# Mutating a nanobody against a GNAT family N-acetyltransferase

The target is a GNAT family N-acetyltransferase.

Target sequence: MIAEVTTNGGAAGVLLRSKSIIADDPASWSATEVGAGGMTESLVRPIYSALATRHSSVALGDDRAKRFLPSISPFACSRNDSADAVAALAGLVEPGDGLVFLQGDPVVLPDVLTAEISADGVQLVAEAPIESGPDPEIMRLGPADAADMLALATIAQPGPFTLEAQRLGVFWGVRRDGVLVAMAGERLGQPGFTEVSGVATHPDFRGLGLARRLSLRVAADICARGERPFLHAYAANAAAIALYRSIGFSVSRPMFVCFARRNA

Starting nanobody, numbered sequentially rather than by an antibody scheme: QVQLVESGGGLVQAGDSLRLSCAASGRTYFFIGFGWFRQAPGKERERVASIRGPKGYTDYADSVKGRFTISRDNAKRTLYLQMNTLKPEDTAVYYCAATDILGFQYWGQGTQVTVSS

Computed backbone of the complex, before any changes:
């Protein structure tokens, strides 16, 4: 019923065939069981489930609506589409500022928030456990690496980046001649699931496969803890989707992506 | 499919001004931040200026403060770098870059700026 993607060859250690969770448990977390009480229900609103569970210590709001501390992320989500929950979003953002929504349902906003941009996304989830072979270049990053991670983020990610976003999970990196030139890590986390994100590659080291190798390491580490890795991409980003399929991810559901600004 | 395309580079004399433009094309991803970077021959790529968030917070490298101004036109999906009082040490390939709300990075292919004394 569920096809398994197997990759062999010289690529960094992805052995999807040897870790076929789908073959072991095809009925327990197949896509056909998504819905009320399904195994992936927490991934329908992954921002809310993360802030209600693993990331509760960096959450603002209450049961109706939650966001990350602004120093960490603009992500927010209401619990559901009830008028009470939707109305609660207004208190999570200052006038003139905005929130980012990423969810499996259409985004419903209170009158004081205006959707300025909407986009179609996809959520990808690992079909089977992912392994990464030995890669002596890839190192786990820690507090001693914080200055180097900031330097890389400053060069590689010209948009908003905060060191506090790194509080959400484990990061891995590659150094060349003592310089941190690439990293990837974890972002959203909830029971059973952790998101691969935070990918940054120094511009002079692009096209060398570093992002793929690091994403594979992050995913494999998540699997080694007994969790399923997931991630998000724009639906139109065929290159990113192809890359993540090549390391064991499959599209699980469409996602709604929205940036909304609070009116005066 | 998103492309960032720089324009406006060229050869100028010290003291001149140039305005660089960076246009985004293709299917739209919305961006949470933008920046200009440069790389001189034999040097590391360095951040020149950035603009981020809905309120447009800007930041500049010390070497260009007071001379360069970053701005954006969200309606045209265009980023600008106004470079005044150019010096020979401003000679570099200039790149625009953006980060979208999902964390993907996009880079232009660069435009050459050469400042002769």
């Amino acid at each position: 019923m569920i096809a398994e993607v197997t990759t062999n060859g010289g690529a960094a250690g992805v052995l999807l065939r040897s870790k076929s969770i789908i073959a072991d448990d095809p009925a327990s977390w197949s896509a056909t069981e998504v819905g009320a009480g399904g195994m992936t229900e927490s991934l329908v609103r992954p921002i809310y489930s993360a802030l209600a569970t693993r990331h509760s210590s960096v959450a603002l709001g209450d049961d109706r609506a939650k966001r990350f501390l602004p120093s960490i992320s603009p992500f927010a989500c209401s619990r559901n589409d009830s008028a009470d929950a939707v109305a609660a979003l207004a208190g999570l953002v200052e006038p003139g500022d905005g929130l980012v929504f990423l969810q499996g349902d259409p985004v419903v906003l209170p009158d004081v928030l205006t959707a300025e941009i909407s986009a179609d996304g996809v959520q990808l989830v690992a079909e089977a456990p992912i392994e990464s072979g030995p890669d002596p270049e890839i190192m786990r990053l820690g507090p001693a690496d914080a200055a180097d991670m900031l330097a890389l983020a400053t060069i590689a990610q010209p948009g908003p980046f905060t060191l506090e976003a790194q509080r959400l999970g484990v990061f891995w990196g590659v150094r060349r001649d003592g310089v941190l030139v690439a990293m990837a890590g974890e972002r959203l986390g909830q029971p059973g699931f952790t998101e691969v994100s935070g990918v940054a590659t120094h511009p002079d080291f692009r096209g060398l496969g570093l992002a793929r190798r690091l994403s594979l390491r992050v995913a494999a580490d998540i699997c080694a803890r007994g969790e399923r890795p997931f991630l998000h991409a724009y639906a139109a980003n065929a290159a990113a989707i192809a890359l993540y399929r090549s390391i064991g991810f499959s599209v699980s559901r469409p996602m709604f992506v929205c940036f909304a600004r609070r009116n005066a | 499919q998103v492309q960032l395309v720089e324009s406006g580079g060229g050869l100028v004399q010290a003291g001149d001004s140039l305005r660089l433009s960076c246009a985004a094309s293709g299917r739209t991803y919305f961006f949470i931040g933008f920046g200009w970077f440069r790389q001189a021959p034999g040097k590391e790529r360095e951040r020149v200026a950035s603009i981020r968030g809905p309120k447009g917070y800007t930041d500049y490298a010390d070497s260009v403060k007071g001379r360069f101004t970053i701005s954006r036109d969200n309606a045209k999906r265009t980023l600008y770098l106004q470079m005044n009082t150019l010096k020979p040490e401003d000679t570099a390939v200039y790149y625009c870059a953006a980060t979208d709300i999902l964390g993907f990075q996009y880079w232009g292919q660069g435009t050459q700026v050469t400042v002769s004394s």

Every structure and outcome here is a computed prediction, and none has been checked by experiment.

## 1. G33V and L102I

The starting nanobody is the current lead, though it has no reliably modelled position on the target and so no contacts to read. What happens if G33V adds a branched side chain to CDR1 while L102I reshapes one in CDR3?

The candidate scores below the current lead and is dropped. Its placement is still uncertain, so contacts offer no explanation.

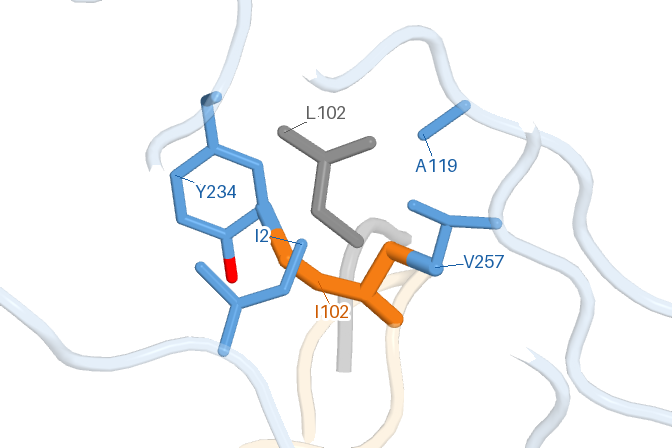
L102I near target I2, A119, Y234 and V257, with the old binder laid onto the new pose (old side chain gray, new one orange, target residues blue). Here and below, any dashes link polar atoms that lie close in one sampled model; the text counts only contacts that most of the models share.

## 2. P54L and L102Q

P54L replaces a rigid CDR2 proline with leucine, and L102Q makes a greasy CDR3 position polar. Neither original residue has a known partner. Does this exchange of properties help?

It scores below the current lead, which stays. No dependable binding mode emerges, and the two effects cannot be separated.

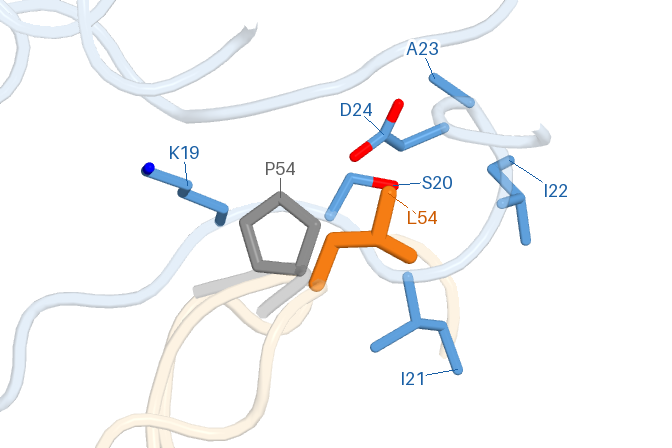
P54L near target K19 through D24, with the old binder laid onto the new pose.

## 3. G103Y and F104Y

Aromatic rings offer broad surfaces for packing. What do G103Y and F104Y, at neighboring CDR3 positions with no established contacts, do for the design?

The paired tyrosines score below the current lead and are discarded. The nanobody still has no settled position from which to infer a cause.

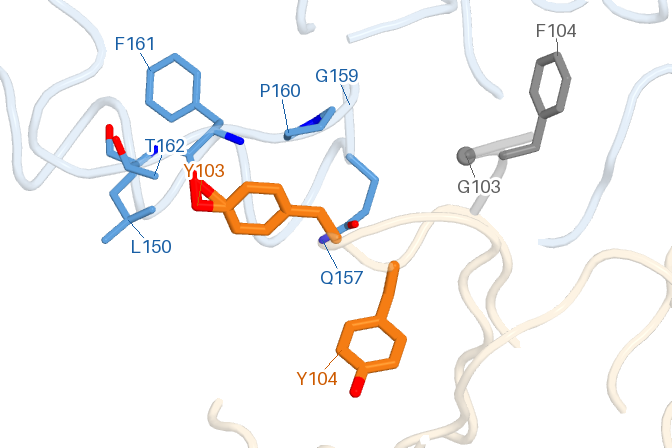
G103Y and F104Y near target Q157, P160 and F161, with the old binder laid onto the new pose.

## 4. G33R and I101L

G33R brings a long, positive side chain to CDR1, and I101L moves a branch point in CDR3. Again, the old contacts are unknown. How does this pair compare?

This candidate scores below the current lead too. With the complex unresolved, the reason is unclear, and the starting sequence remains.

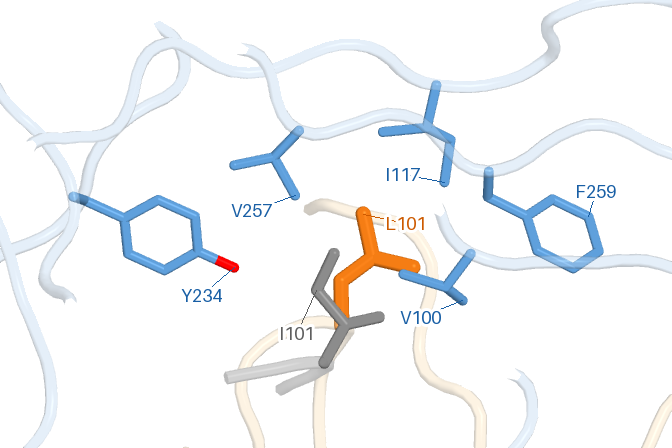
I101L near target V100, I117, Y234, V257 and F259.

## 5. G103D

Binder G103, in CDR3, has no side chain and no assigned partner. What follows when G103D places a short, negatively charged group there?

The candidate scores above the current lead and replaces it. The nanobody now has a credible pose, in which D103 hydrogen bonds to target S197. Aspartate may supply a polar anchor while making the loop less flexible than glycine does. As the only change, it earns the credit.

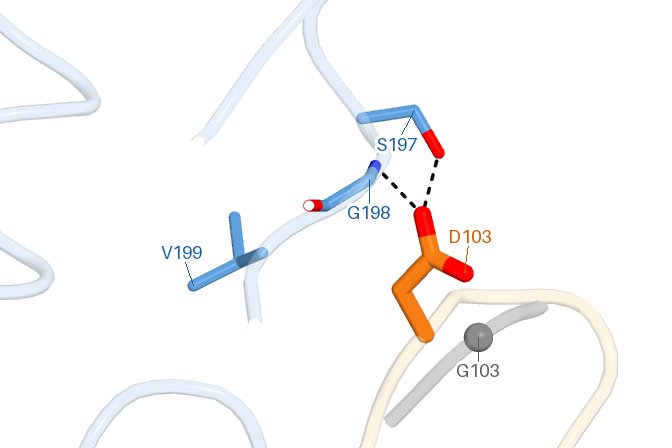
G103D beside target S197, G198 and V199.

## 6. I32A and L102W

In CDR1, binder I32 just grazes target P160. In CDR3, binder L102 rests against the target's own L102 and its H232, A233 and Y234 strand. What if I32A shrinks the first while L102W enlarges the second?

The result scores far below the current lead and is set aside. The pose is no longer trustworthy. Tryptophan may be too large for that patch, although the loss of the isoleucine could also matter.

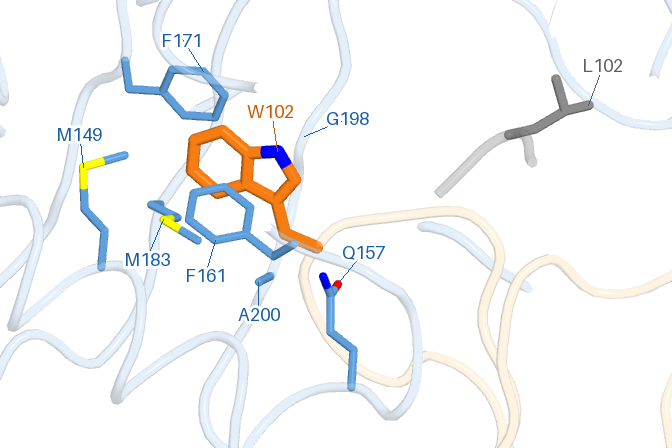
L102W near target M149, Q157, F161 and F171, with the variant laid onto the earlier design's pose.

## 7. I32F and Y106W

Binder I32 makes only glancing contact with target P160, as does CDR3 residue Y106 with target Y234. Can the larger side chains of I32F and Y106W make more of these positions?

Together they score below the current lead, so neither is kept. F32 does reach target P74 and F161, but W106 finds no lasting partner. Binder Q105 gains a hydrogen bond to target R206, while binder R27 and R45 lose their packing on target A236 and I155. The losses may outweigh the gains.

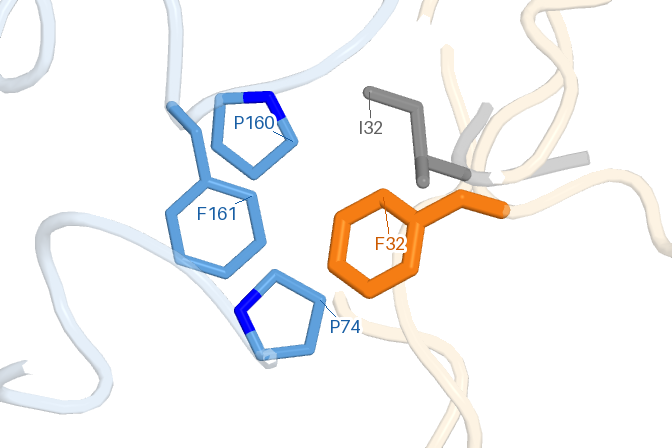
I32F beside target P74, P160 and F161.

## 8. F30I

Binder F30, in CDR1, lies against target I117 and F259, both hydrophobic strand residues. Does this position need its ring, or will F30I serve?

The candidate scores about level with the current lead, and F30 stays. The pose shifts. I30 keeps both partners, adds target V100, V257 and C258, and makes a backbone hydrogen bond to target Y234. The patch seems to accept either hydrophobic shape, and a longer contact list need not mean a better design.

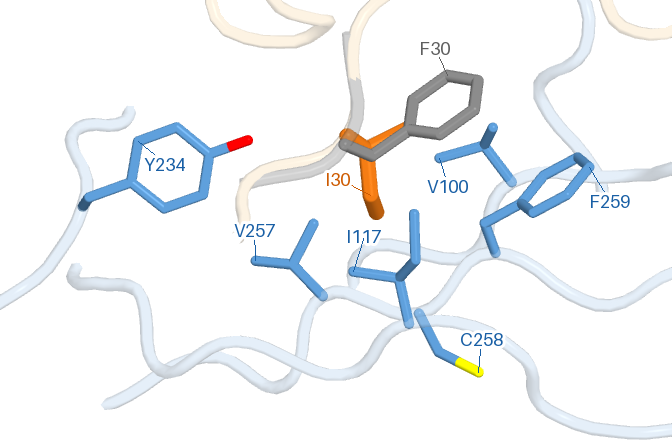
F30I among target V100, I117, Y234, V257, C258 and F259.

## 9. G33N

Binder G33 only brushes P158, in a target loop. What does G33N, a modestly sized polar addition to CDR1, achieve?

It scores above the current lead and is carried forward. N33 packs against target P158 and G159. Binder I32 also meets target F259, and binder D100 hydrogen bonds to target Y234, although binder L102 and F104 let go of target A233 and A240. Asparagine probably fills space that glycine left empty. Valine and arginine were tried here with other mutations and without D103, so they make no clean comparison.

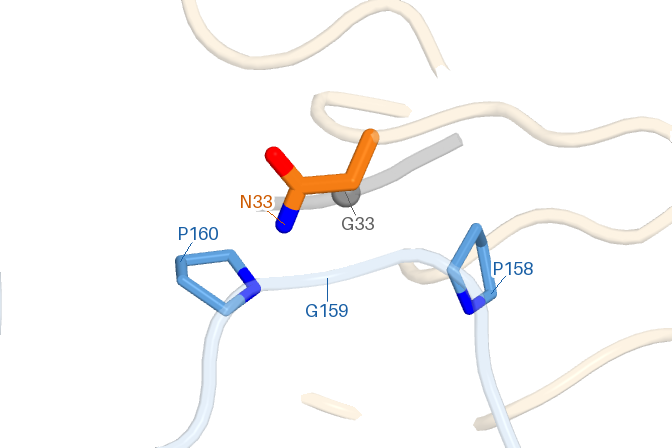
G33N beside target P158, G159 and P160.

## 10. P54V and L102F

Binder P54 touches target D97, F259 and R261, with a backbone hydrogen bond to R261. Binder L102 now contacts target L102, Y234 and V257. How do P54V and L102F fare on these two surfaces?

The pair scores above the current lead and becomes the new one. V54 sits against target D97, G98 and F259, without the bond to R261. F102 covers target L102, H232, A233 and Y234. Binder F30 and I101 pick up contacts, while binder Q39 and R45 lose their polar links to target D204, and binder I32 leaves target F259.

A phenyl ring may fill this patch without the bulk of tryptophan, but either mutation could account for the gain.

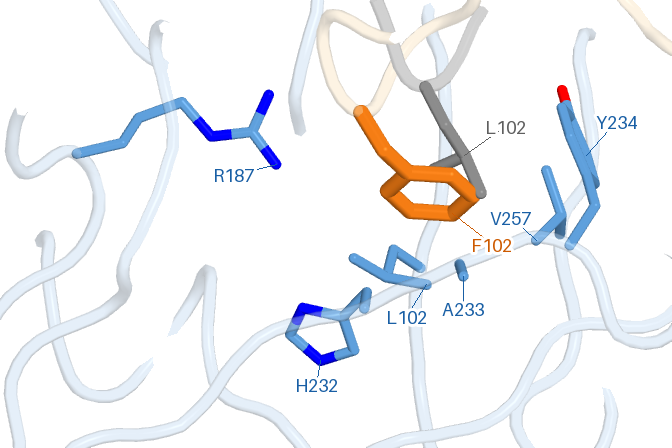
L102F among target L102, R187, H232, A233, Y234 and V257.

## 11. A98V

Binder A98, at the base of CDR3, is only just in reach of target P158. Does the extra bulk of A98V make a difference?

The candidate scores roughly the same as the current lead, which keeps its alanine. V98 has no persistent target contact. Binder V54, Q105 and W107 gain interactions, but framework R47 loses its hydrogen bonds to the backbone of target Q157 and P158. These changes may simply cancel.

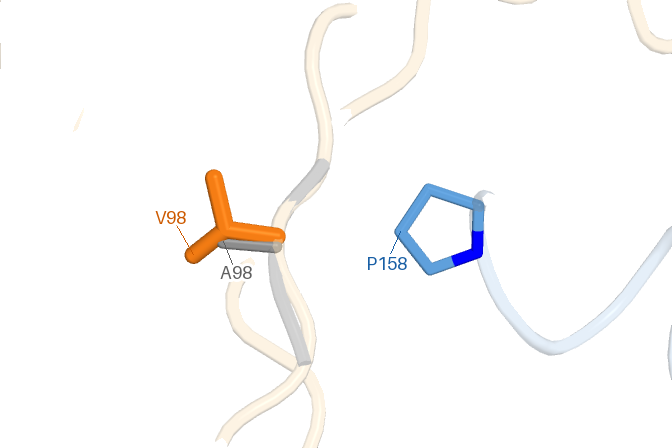
A98V near target P158.

## 12. F30W and A98Y

Binder F30 now nestles against target V100, I117 and F259, and its backbone hydrogen bonds to target Y234. Binder A98 still skims target P158. What do the large rings of F30W and A98Y bring?

This candidate scores far below the current lead and is abandoned, with no reliable pose left. Since isoleucine at 30 and valine at 98 were each tolerated, one or both rings may exceed the available room.

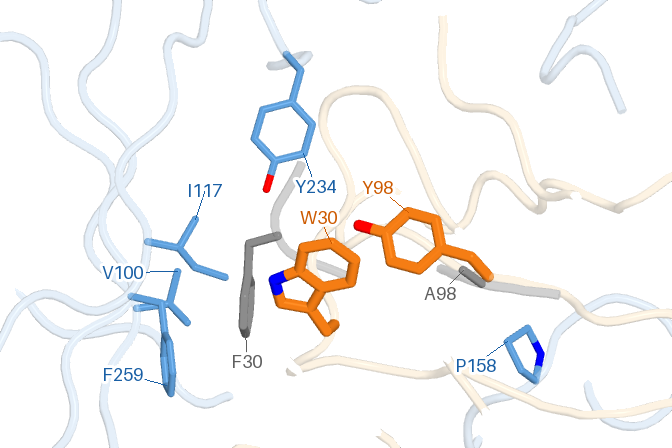
F30W and A98Y near target V100, I117, P158, Y234 and F259, with the variant laid onto the earlier design's pose.

## 13. R27K and D103Y

Binder R27, in CDR1, lightly touches target A236. Binder D103 hydrogen bonds to target S197 and the backbone of G198. R27K keeps a charge, while D103Y trades one for a ring bearing a hydroxyl. Where does that leave the design?

It scores far below the current lead, which stands. The placement becomes uncertain again. D103Y is the likelier cause, since aspartate first settled the pose and tyrosine can hardly reproduce its short reach, but R27K is not tested alone.

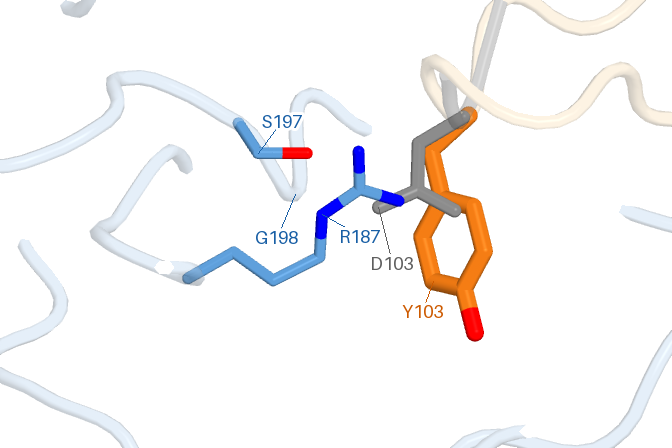
D103Y near target R187, S197 and G198, with the variant laid onto the earlier design's pose.

## 14. F34M and V54I

Binder F34, in CDR1, has only a marginal contact with target P158, and binder V54 lies on target D97, G98 and F259. What comes of a flexible chain from F34M and an extra carbon from V54I?

The candidate scores above the current lead, and both mutations are kept. M34 remains marginal, while I54 packs against target G98, L99 and F259. Binder R52 and I101 gain packing, and D103 forms a backbone hydrogen bond with target M1, though binder F30, R47 and T99 each lose some packing. Isoleucine may fit these strands better, or methionine may help indirectly through the nanobody's own packing.

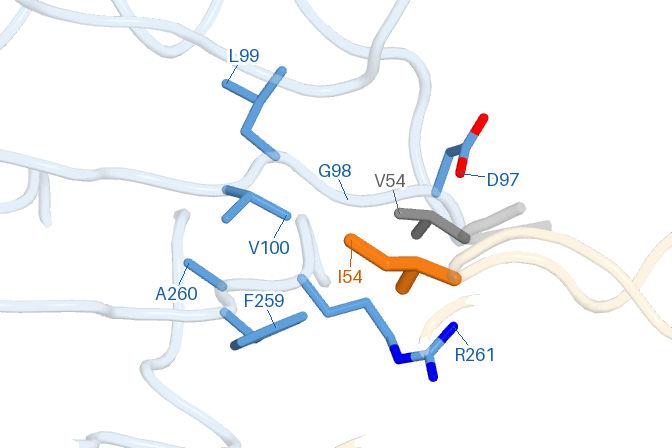
V54I beside target D97, G98, L99, V100 and F259.

## 15. F104G and Q105N

In CDR3, binder F104 contacts target I2, A233, A240 and Y244 and shares a backbone hydrogen bond with target M1. Binder Q105 lies along target M1, A156 and Q157 and hydrogen bonds to the backbone of target V199. What happens when F104G and Q105N trim both?

The trimmed candidate scores below the current lead and is not kept. G104 holds no stable contact, and N105 retains only the bond to V199. Binder D103 loses its hold on target M1, though it regains its bond to target G198. Lost packing is the probable cost, and both mutations may contribute.

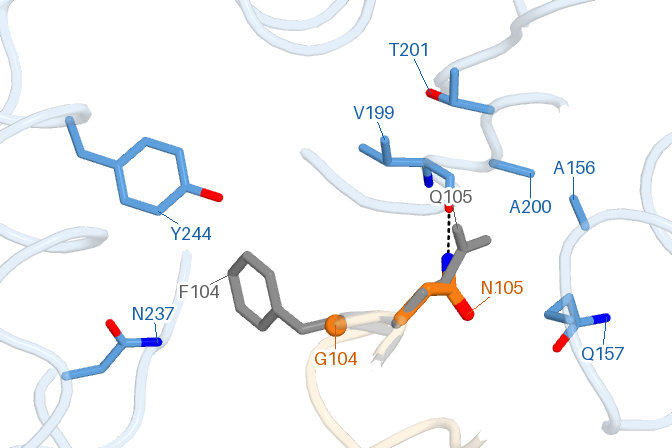
F104G and Q105N near target A156, Q157, V199, N237 and Y244.

## The resulting design

The best design is candidate 14, which carries G33N, F34M, P54I, L102F and G103D. It scores far above the start, and its interface is predicted with confidence.

Final sequence: QVQLVESGGGLVQAGDSLRLSCAASGRTYFFINMGWFRQAPGKERERVASIRGIKGYTDYADSVKGRFTISRDNAKRTLYLQMNTLKPEDTAVYYCAATDIFDFQYWGQGTQVTVSS

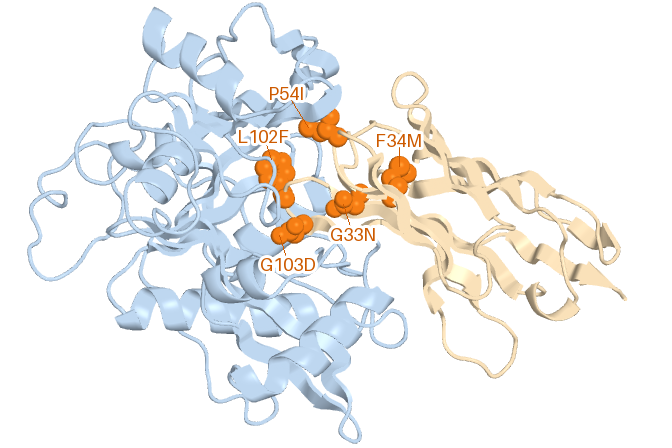
The whole final complex, with the target pale blue, the binder pale orange and the side chains that differ from the start as orange spheres.

## What does this target want from a binder?

The predictions favor a CDR3 with a short acidic residue set among hydrophobic ones. In the final model, binder D103 hydrogen bonds to target S197 and forms a salt bridge with target R187. Around it, binder I101 packs against target F75, V100 and F259, binder F102 covers the target's H232 to Y234 strand, and binder F104 reaches helical target residues A240 and Y244. Binder Q105 adds packing and a hydrogen bond to the target backbone.

Beyond CDR3, the models favor medium-sized hydrophobic side chains at binder positions 30 and 54, both meeting target F259, and asparagine at 33 against target P158 and G159. Framework residues F37, R45, R47 and W107 also contact the target, extending the interface beyond the loops.

The predictions argue against replacing D103 with tyrosine, trimming positions 104 and 105, or placing the largest rings at 30, 98 and 102. Those warnings come from paired mutations, so they are less certain for any one position than the individual gains from D103 and N33.